# Minibinder variants against methylated-DNA--protein-cysteine methyltransferase

The target was methylated-DNA--protein-cysteine methyltransferase.

Target sequence: MKTFFIDRMATPQGELLLIADEENQLRAIDWTDHHDRLMKLLRNHYGADTFTLVEKRNPGGLSESMQRYFAGELSIIDTLPVKTAGTDFQRQVWQELRKIPCGETISYGELAKRINRPTASRAVGMANGLNPISIVVPCHRVIGSQGALTGYAGGVDRKRWLLVHEGYLLGC

Starting binder sequence: SNSPDGKPTEREQLLLMLAYERALSFYKEAKLAPEFAKQALEFALKLIAKVAPLIERHPDNEYVIEILKIAKEFIKEFGQ

Backbone model:
Amino acid sequence: MKTFFIDRMATPQGELLLIADEENQLRAIDWTDHHDRLMKLLRNHYGADTFTLVEKRNPGGLSESMQRYFAGELSIIDTLPVKTAGTDFQRQVWQELRKIPCGETISYGELAKRINRPTASRAVGMANGLNPISIVVPCHRVIGSQGALTGYAGGVDRKRWLLVHEGYLLGC
Amino acid sequence: SNSPDGKPTEREQLLLMLAYERALSFYKEAKLAPEFAKQALEFALKLIAKVAPLIERHPDNEYVIEILKIAKEFIKEFGQ
Repeated sequence: MKTFFIDRMATPQGELLLIADEENQLRAIDWTDHHDRLMKLLRNHYGADTFTLVEKRNPGGLSESMQRYFAGELSIIDTLPVKTAGTDFQRQVWQELRKIPCGETISYGELAKRINRPTASRAVGMANGLNPISIVVPCHRVIGSQGALTGYAGGVDRKRWLLVHEGYLLGC
Repeated sequence: SNSPDGKPTEREQLLLMLAYERALSFYKEAKLAPEFAKQALEFALKLIAKVAPLIERHPDNEYVIEILKIAKEFIKEFGQ
């Protein structure tokens, strides 16, 4: 039985849930209005009876690091420790996401090309949407080939907000 | 409009709207996490500096008015 620590933090775009393991690696970040989706994702990845959630403020300093990101220290998320389950394909997509620089976006087709699956844009998009660790694994930095902001599990408004926060159109 | 009466272009209006949204977000973050408020203020002021020419050209623009209002309150509350 694994113990996962859960914390909640307020942001300008709503409340986030943050989940870390006992080694202080991020396992999940998602918005609290998607709580059921997050719980289903955790059960699918780890099994329903393999972990318990224990409330702990700022596990491993991770919640504080996220507050620094929202306060404008954008690069802090690049080095946060993460650990994901999922298929080999999903993990490959999520690892490639972390290579997208802050303030930049790529298309689903370009992401597929970067993982040597250039005809798999749709499968890549599905894996992108199943990202368990919002923001830190930056699925919001992937957009449609025509610049469409669809396909973010947190909603189009939050995707736009994150991109603007990271310097979209303003070069921050 | 592209009027010589000094109204912003569509591009300029978009940039002012985005700057307003970002300044407001930094202000909200400072209120939510005051221990990082000075950091948030520094980033908000850097943002405002980047759009200063638009602010100067469009003093009656709705977003310019709100940006300057936020900056004033942000400095008053969290600046020293």

All structures and binding outcomes described here were predicted by computation, not measured.

## Along binder helix 1

When Arg22 to Phe was introduced into the starting binder, predicted binding was greatly weakened. Arg22 had rested against target Val164 and His165, hydrogen bonding to both the side chain and backbone of the histidine. With Phe, the binder could not be placed reliably, perhaps because a phenyl ring cannot supply those bonds. The starting binder remained the parent sequence.

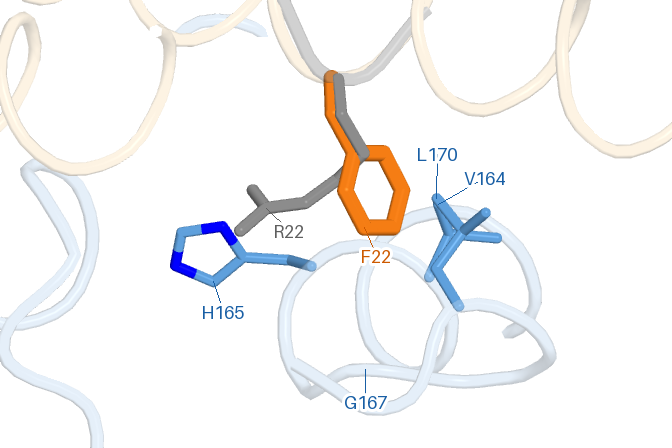
Arg22 to Phe, overlaid on the parent pose near target Val164 and His165, with the old side chain gray, the new one orange and target residues blue. Each close-up shows one of several predicted models, with close polar atoms joined by dashes; the text follows the consensus of the predictions, so the two can differ.

Binder Ser25 to Gly was predicted to bind far more tightly than the parent sequence. Ser25 had touched and hydrogen bonded to target Trp161, whereas Gly only grazed Trp161 and Pro12. Elsewhere, binder Leu14 gained contact with target Leu169, and binder Lys50 formed a hydrogen bond to the backbone of target Leu170. Removing the side chain may have let the helix settle more favorably, outweighing the lost bond. Gly25 was carried forward.

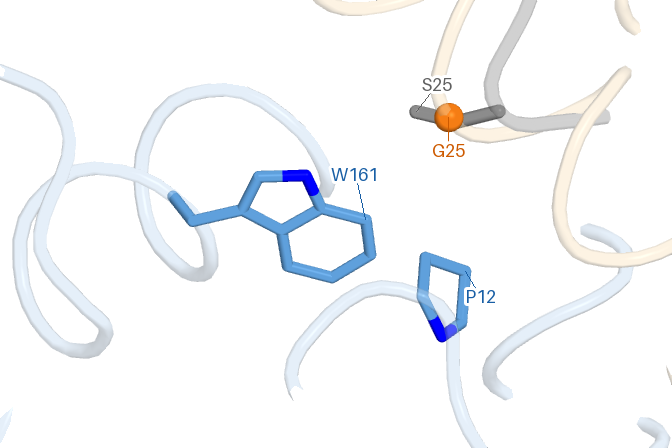
Ser25 to Gly, with target Pro12 and Trp161.

Glu29 to Phe on the binder took predicted binding down relative to the new parent sequence. The ring kept the glutamate's contacts with target Pro12, Phe70 and Ala71 and added Ala10, Thr11 and Gln67. Binder Leu18 and Arg22 also gained contacts, but binder Leu14 and Leu15 lost target Leu169, and Leu18 lost target Leu170. Those nonpolar losses may have outweighed the gains, and this design was set aside.

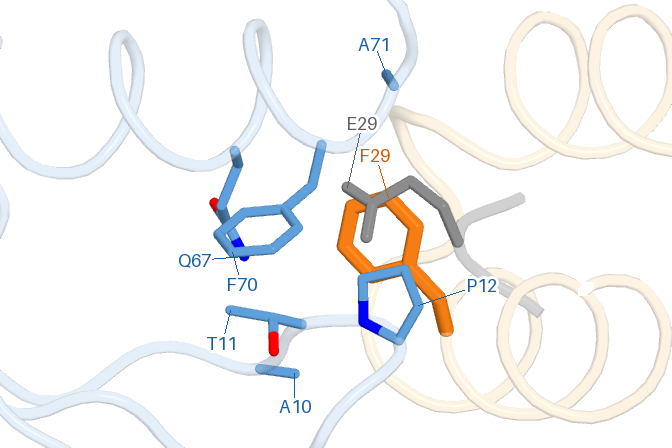
Glu29 to Phe, with target Ala10, Thr11, Pro12, Gln67, Phe70 and Ala71.

When binder Leu15 to His was introduced, predicted binding was essentially unchanged. Leu15 had lain against target Leu169 and Leu170, while His only brushed Leu169 and Cys172. Binder Leu14 and Leu18 also lost contacts with this tail of the target, and binder Arg22 traded a hydrogen bond to the backbone of target Gly171 for one to that of Val164. Close packing at position 15 therefore appeared dispensable. The parent sequence kept Leu15.

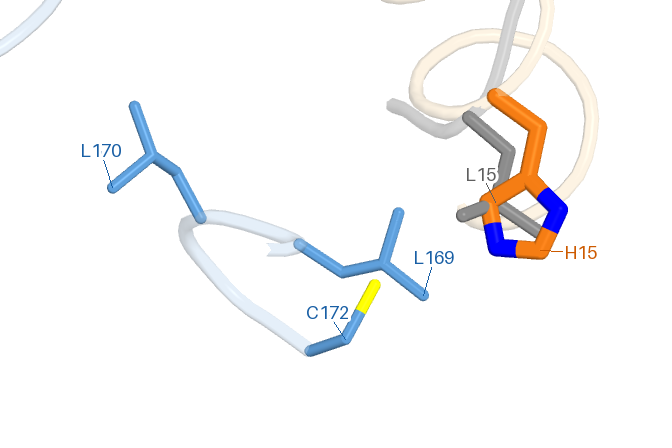
Leu15 to His, with target Leu169, Leu170 and Cys172.

## Opposite target Pro12 and Gly72

A design combining binder Lys28 to Gln and Phe43 to Ser was predicted to bind more tightly than the parent sequence. Gln28 kept the lysine's contact with target Pro12, without the positive charge. On helix 2, Phe43 had leaned on target Gly72 and Glu73, while Ser instead hydrogen bonded to the backbone of target Ala71. A small hydroxyl group may suit this stretch of accessible backbone better than a ring, although neither change was tested alone. Both were carried forward.

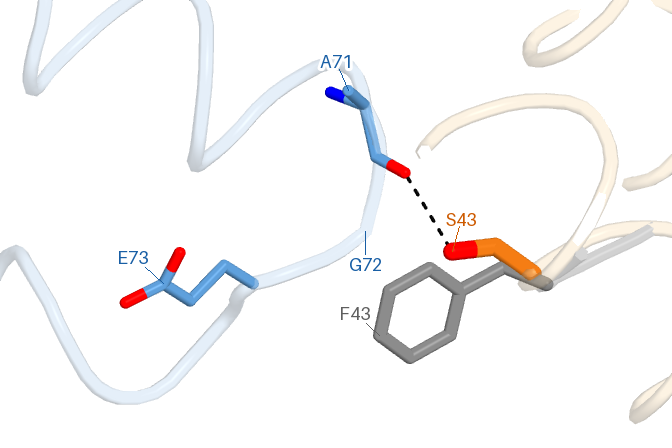
Phe43 to Ser, with target Ala71, Gly72 and Glu73.

Phe26 to Tyr with Gln28 to Glu on the binder sent predicted binding far below that of the parent sequence. Phe26 had nestled against target Ala71, Gly72 and His165. In the variant the binder shifted, Tyr26 found no consistent partner, and Glu28 left target Pro12 for a faint contact with Met126. The added hydroxyl, the new negative charge or both could have been responsible. Neither change was kept.

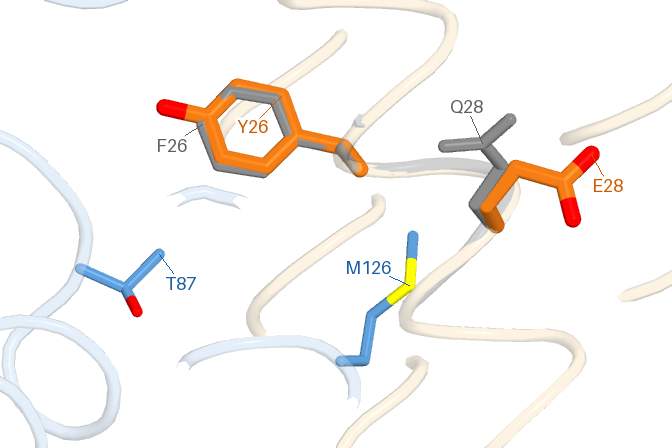
Phe26 to Tyr and Gln28 to Glu, with the parent binder overlaid on the new pose near target Thr87 and Met126.

## Opposite the target's C-terminal helix and tail

When binder Glu21 to Met was introduced, predicted binding was much weaker. Glu21 had formed a salt bridge with target Arg160, which neutral Met cannot do. That loss may explain why no dependable binding arrangement emerged. Glu21 stayed.

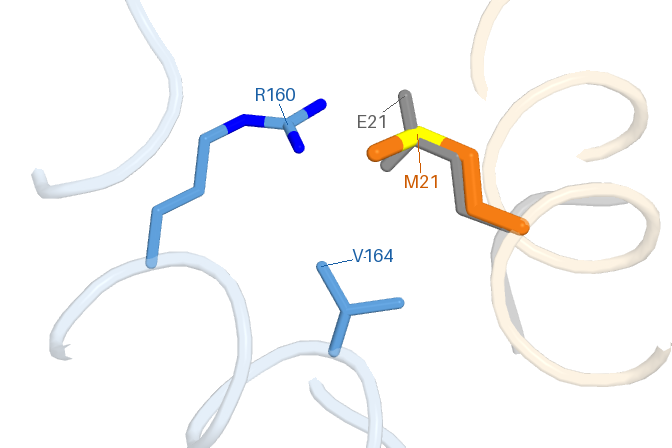
Glu21 to Met, overlaid on the parent pose near target Arg160 and Val164.

Binder Ala19 to Tyr was predicted to bind far more loosely than the parent sequence. Ala19 had made only glancing contact with target Leu170, yet with Tyr the binder's placement became uncertain. Light contact need not mean spare room, and the large ring may not have fitted. Ala19 was retained.

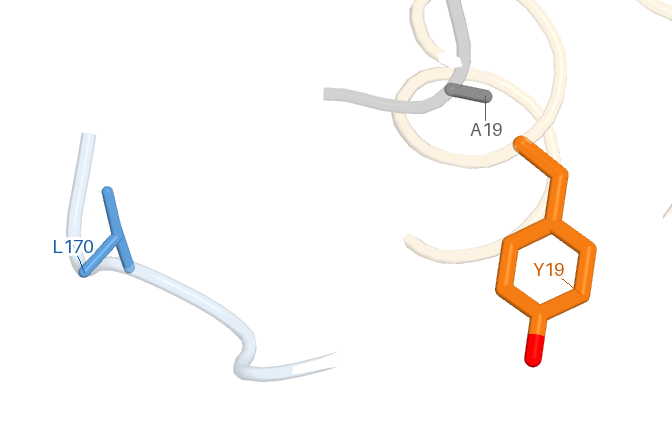
Ala19 to Tyr, with target Leu170.

Arg22 to Asp on the binder brought predicted binding sharply down. In the parent sequence, Arg22 lay against target Val164 and His165 and hydrogen bonded to the backbones of His165 and Gly171. The variant docked differently, with Asp22 bonded to the backbone of target Ala123. A short, negative hydrogen bond acceptor was probably a poor substitute for a long, positive donor, and the change was dropped.

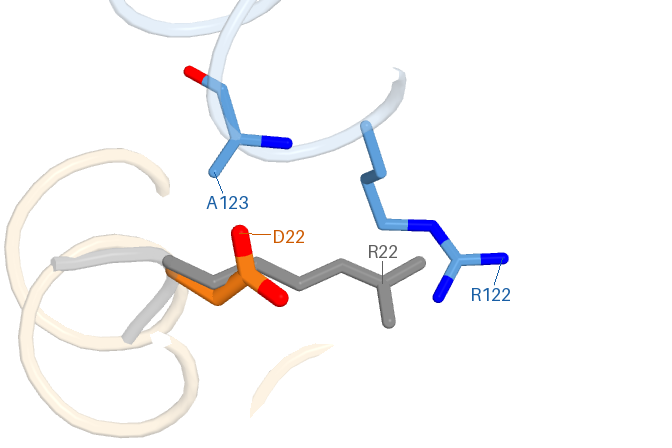
Arg22 to Asp, with the parent binder overlaid on the new pose near target Arg122 and Ala123.

When binder Leu18 to Val was introduced, modelled binding was greatly weakened. Leu18 had sat in a nonpolar cluster with target Leu149, Leu169 and Leu170, and the variant had no well-defined position on the target. Val is also nonpolar, but it is shorter and less favorable in helices, so hydrophobicity alone seemed insufficient. Leu18 stayed.

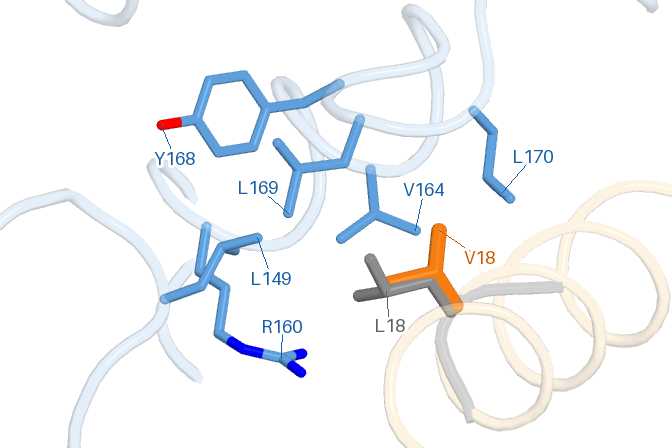
Leu18 to Val, overlaid on the parent pose near target Leu149, Leu169 and Leu170.

Binder Arg22 to Leu was expected to bind much more loosely than the parent sequence and was not kept. No reliable complex was obtained. Leu could in principle mimic the nonpolar stem of Arg against target Val164 and His165, so the result suggested that the reach and hydrogen bonding of the charged tip mattered.

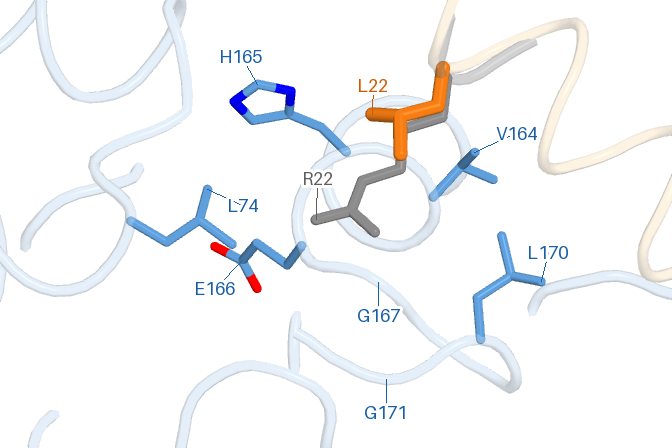
Arg22 to Leu, overlaid on the parent pose near target Val164, His165 and Gly171.

Leu18 to Ser on the binder lowered predicted binding steeply, and the parent sequence stood. The binder could not be docked with confidence. Small, polar Ser presumably left target Leu149, Leu169 and Leu170 without the nonpolar partner that Leu18 had provided.

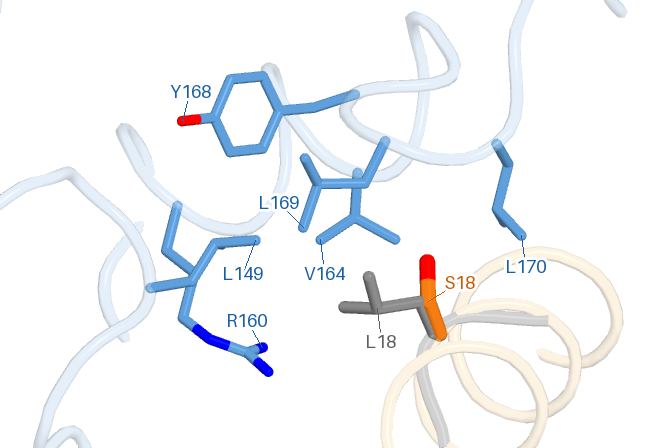
Leu18 to Ser, overlaid on the parent pose near target Leu149, Leu169 and Leu170.

When binder Glu21 to Trp was introduced, predicted binding was severely weakened, and the binding geometry became uncertain. An indole ring can stack against arginine, but here it apparently could not replace the salt bridge to target Arg160. Together with the Met result, this pointed to a preference for negative charge, and Glu21 was retained.

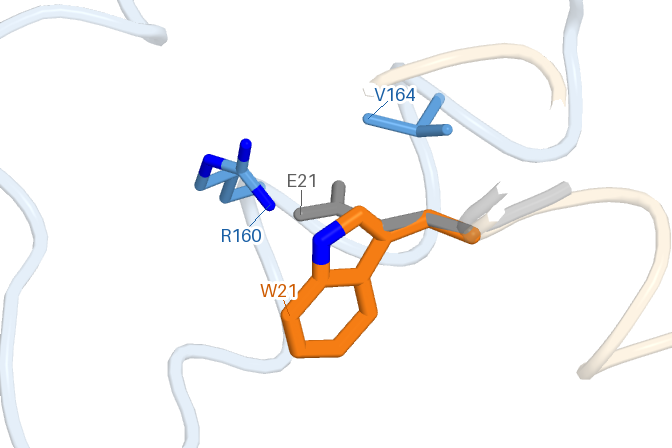
Glu21 to Trp, overlaid on the parent pose near target Arg160 and Val164.

A design pairing binder Leu18 to Tyr with Arg22 to Tyr was predicted to bind far more loosely than the parent sequence. It yielded no trustworthy placement. The rings may have crowded the target's leucine cluster, removed the backbone bonds to target His165 and Gly171, or both, but their effects could not be separated. Neither was kept.

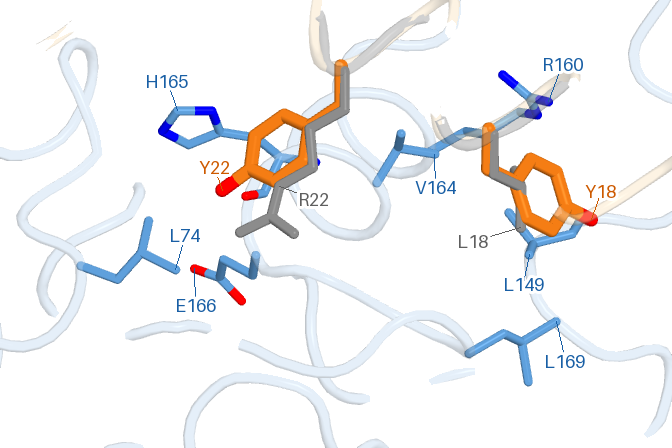
Leu18 to Tyr and Arg22 to Tyr, overlaid on the parent pose near target Leu149, Val164, His165 and Leu169.

Arg22 to Asn on the binder left predicted binding far below that of the parent sequence, with no clear docking position. Asn can donate hydrogen bonds, but it is uncharged and was probably too short to reach the backbone of target His165 and Gly171. Arg22 stayed.

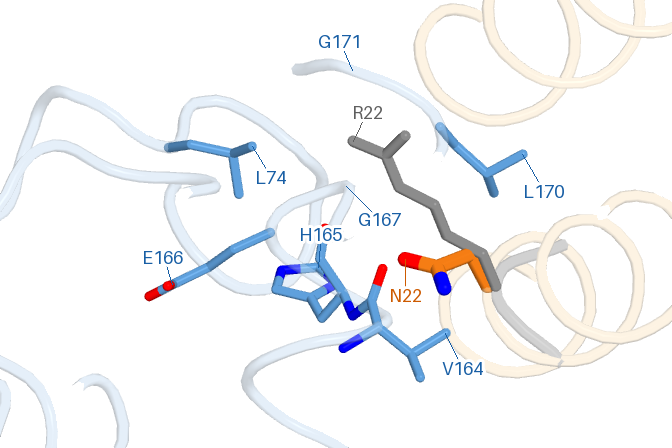
Arg22 to Asn, overlaid on the parent pose near target Val164, His165 and Gly171.

## Around the target's Pro12 loop

When binder Gln28 to Leu was introduced, predicted binding was greatly weakened. Although a nonpolar side chain might seem suited to proline, Leu only skimmed target Pro12, where Gln had fitted closely. Binder Leu32 also lost target Ala10, and binder Arg22 lost its bond to the backbone of target Gly171. The branched side chain may have unsettled the helix, though these modest losses did not fully explain the size of the drop. Gln28 was retained.

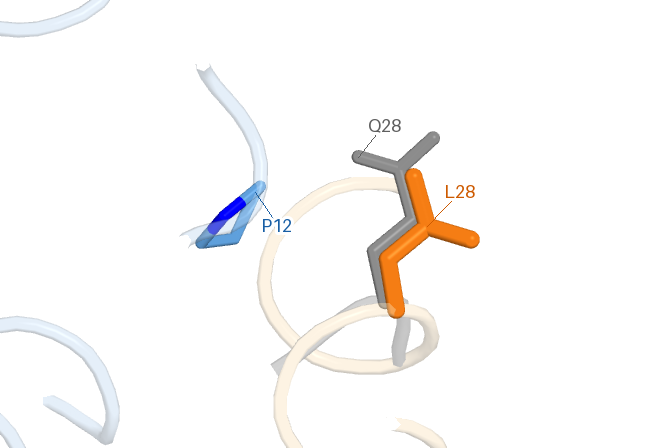
Gln28 to Leu, with target Pro12.

Binder Ala19 to Thr together with Leu32 to Phe was predicted to bind much more loosely than the parent sequence. Ala19 had lightly touched target Leu170, and Leu32 had covered target Ala10, Thr11 and Pro12. The variant could not be positioned reliably. Both changes added bulk, and either might have spoiled the fit, but neither was tested alone. Both were dropped.

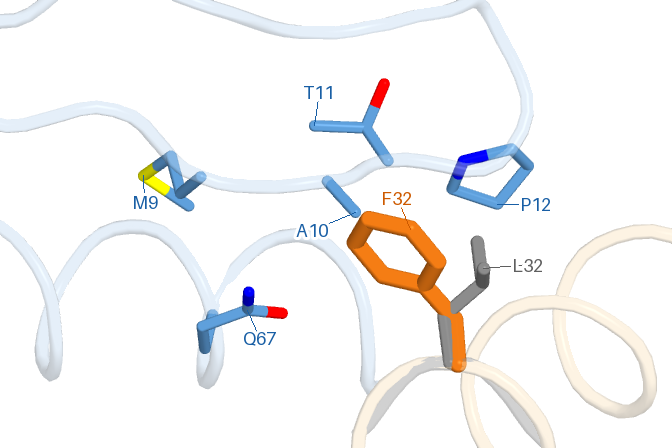
Leu32 to Phe, overlaid on the parent pose near target Ala10, Thr11 and Pro12.

Glu29 to Phe on the binder, now alongside Gln28 and Ser43, moved predicted binding up relative to the parent sequence. Glu29 had contacted target Phe70 and Ala71, and the ring kept these while reaching Pro12 and Gln67, plausibly a better match for this largely nonpolar patch. The same change had been unfavorable alongside Lys28 and Phe43, but this time the contacts with target Leu169 and Leu170 survived, which may explain the reversal. Phe29 was carried forward.

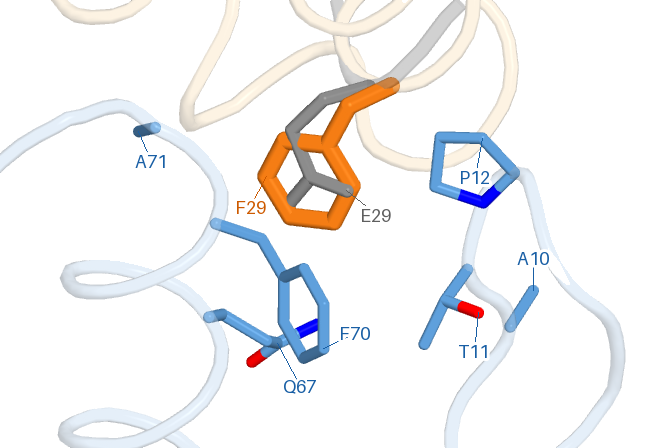
Glu29 to Phe, with target Pro12, Gln67, Phe70 and Ala71.

## The interface as a whole

The best design combined Ser25 to Gly, Lys28 to Gln, Glu29 to Phe and Phe43 to Ser. It was predicted to bind far better than the starting binder, and its interface was modelled with confidence.

Final binder sequence: SNSPDGKPTEREQLLLMLAYERALGFYQFAKLAPEFAKQALESALKLIAKVAPLIERHPDNEYVIEILKIAKEFIKEFGQ

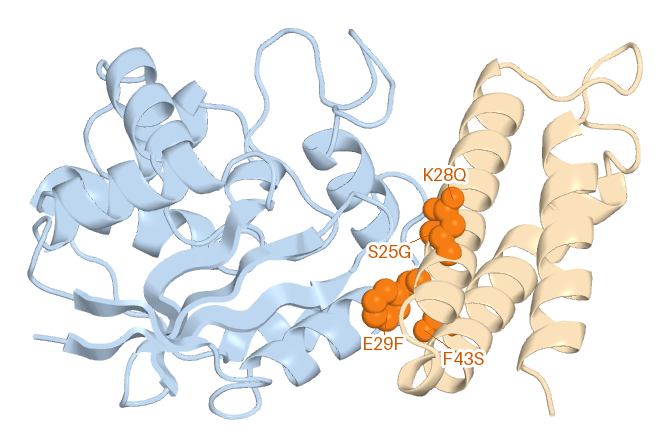
The final complex, with the target pale blue, the binder pale orange and side chains that differ from the start as orange spheres.

The predictions favored an interface carried mainly by binder helix 1. At one end, they favored Leu18 in the cluster of target Leu149, Leu169 and Leu170, acidic Glu21 opposite target Arg160, and long, hydrogen-bond-donating Arg22 at target Val164 and His165. Every replacement tried at these positions was strongly disfavored, whereas binder position 15 tolerated His.

Farther along the binder, the predictions favored tiny Gly25 facing target Trp161, Gln over Leu at position 28 beside target Pro12, and small, polar Ser43 at the backbone of target Ala71, the last tested only together with Gln28. Aromatic Phe29 helped only once that pair was present. Nonpolar Phe26 and Leu32 remained in contact, as did Phe36, Gln39 and Ala40 on helix 2, which were never varied.

The predictions argued against shortening binder Leu18, removing the charge at 21, replacing Arg22 or putting a large ring at 19. Tyr26 with Glu28, and Thr19 with Phe32, were disfavored as pairs.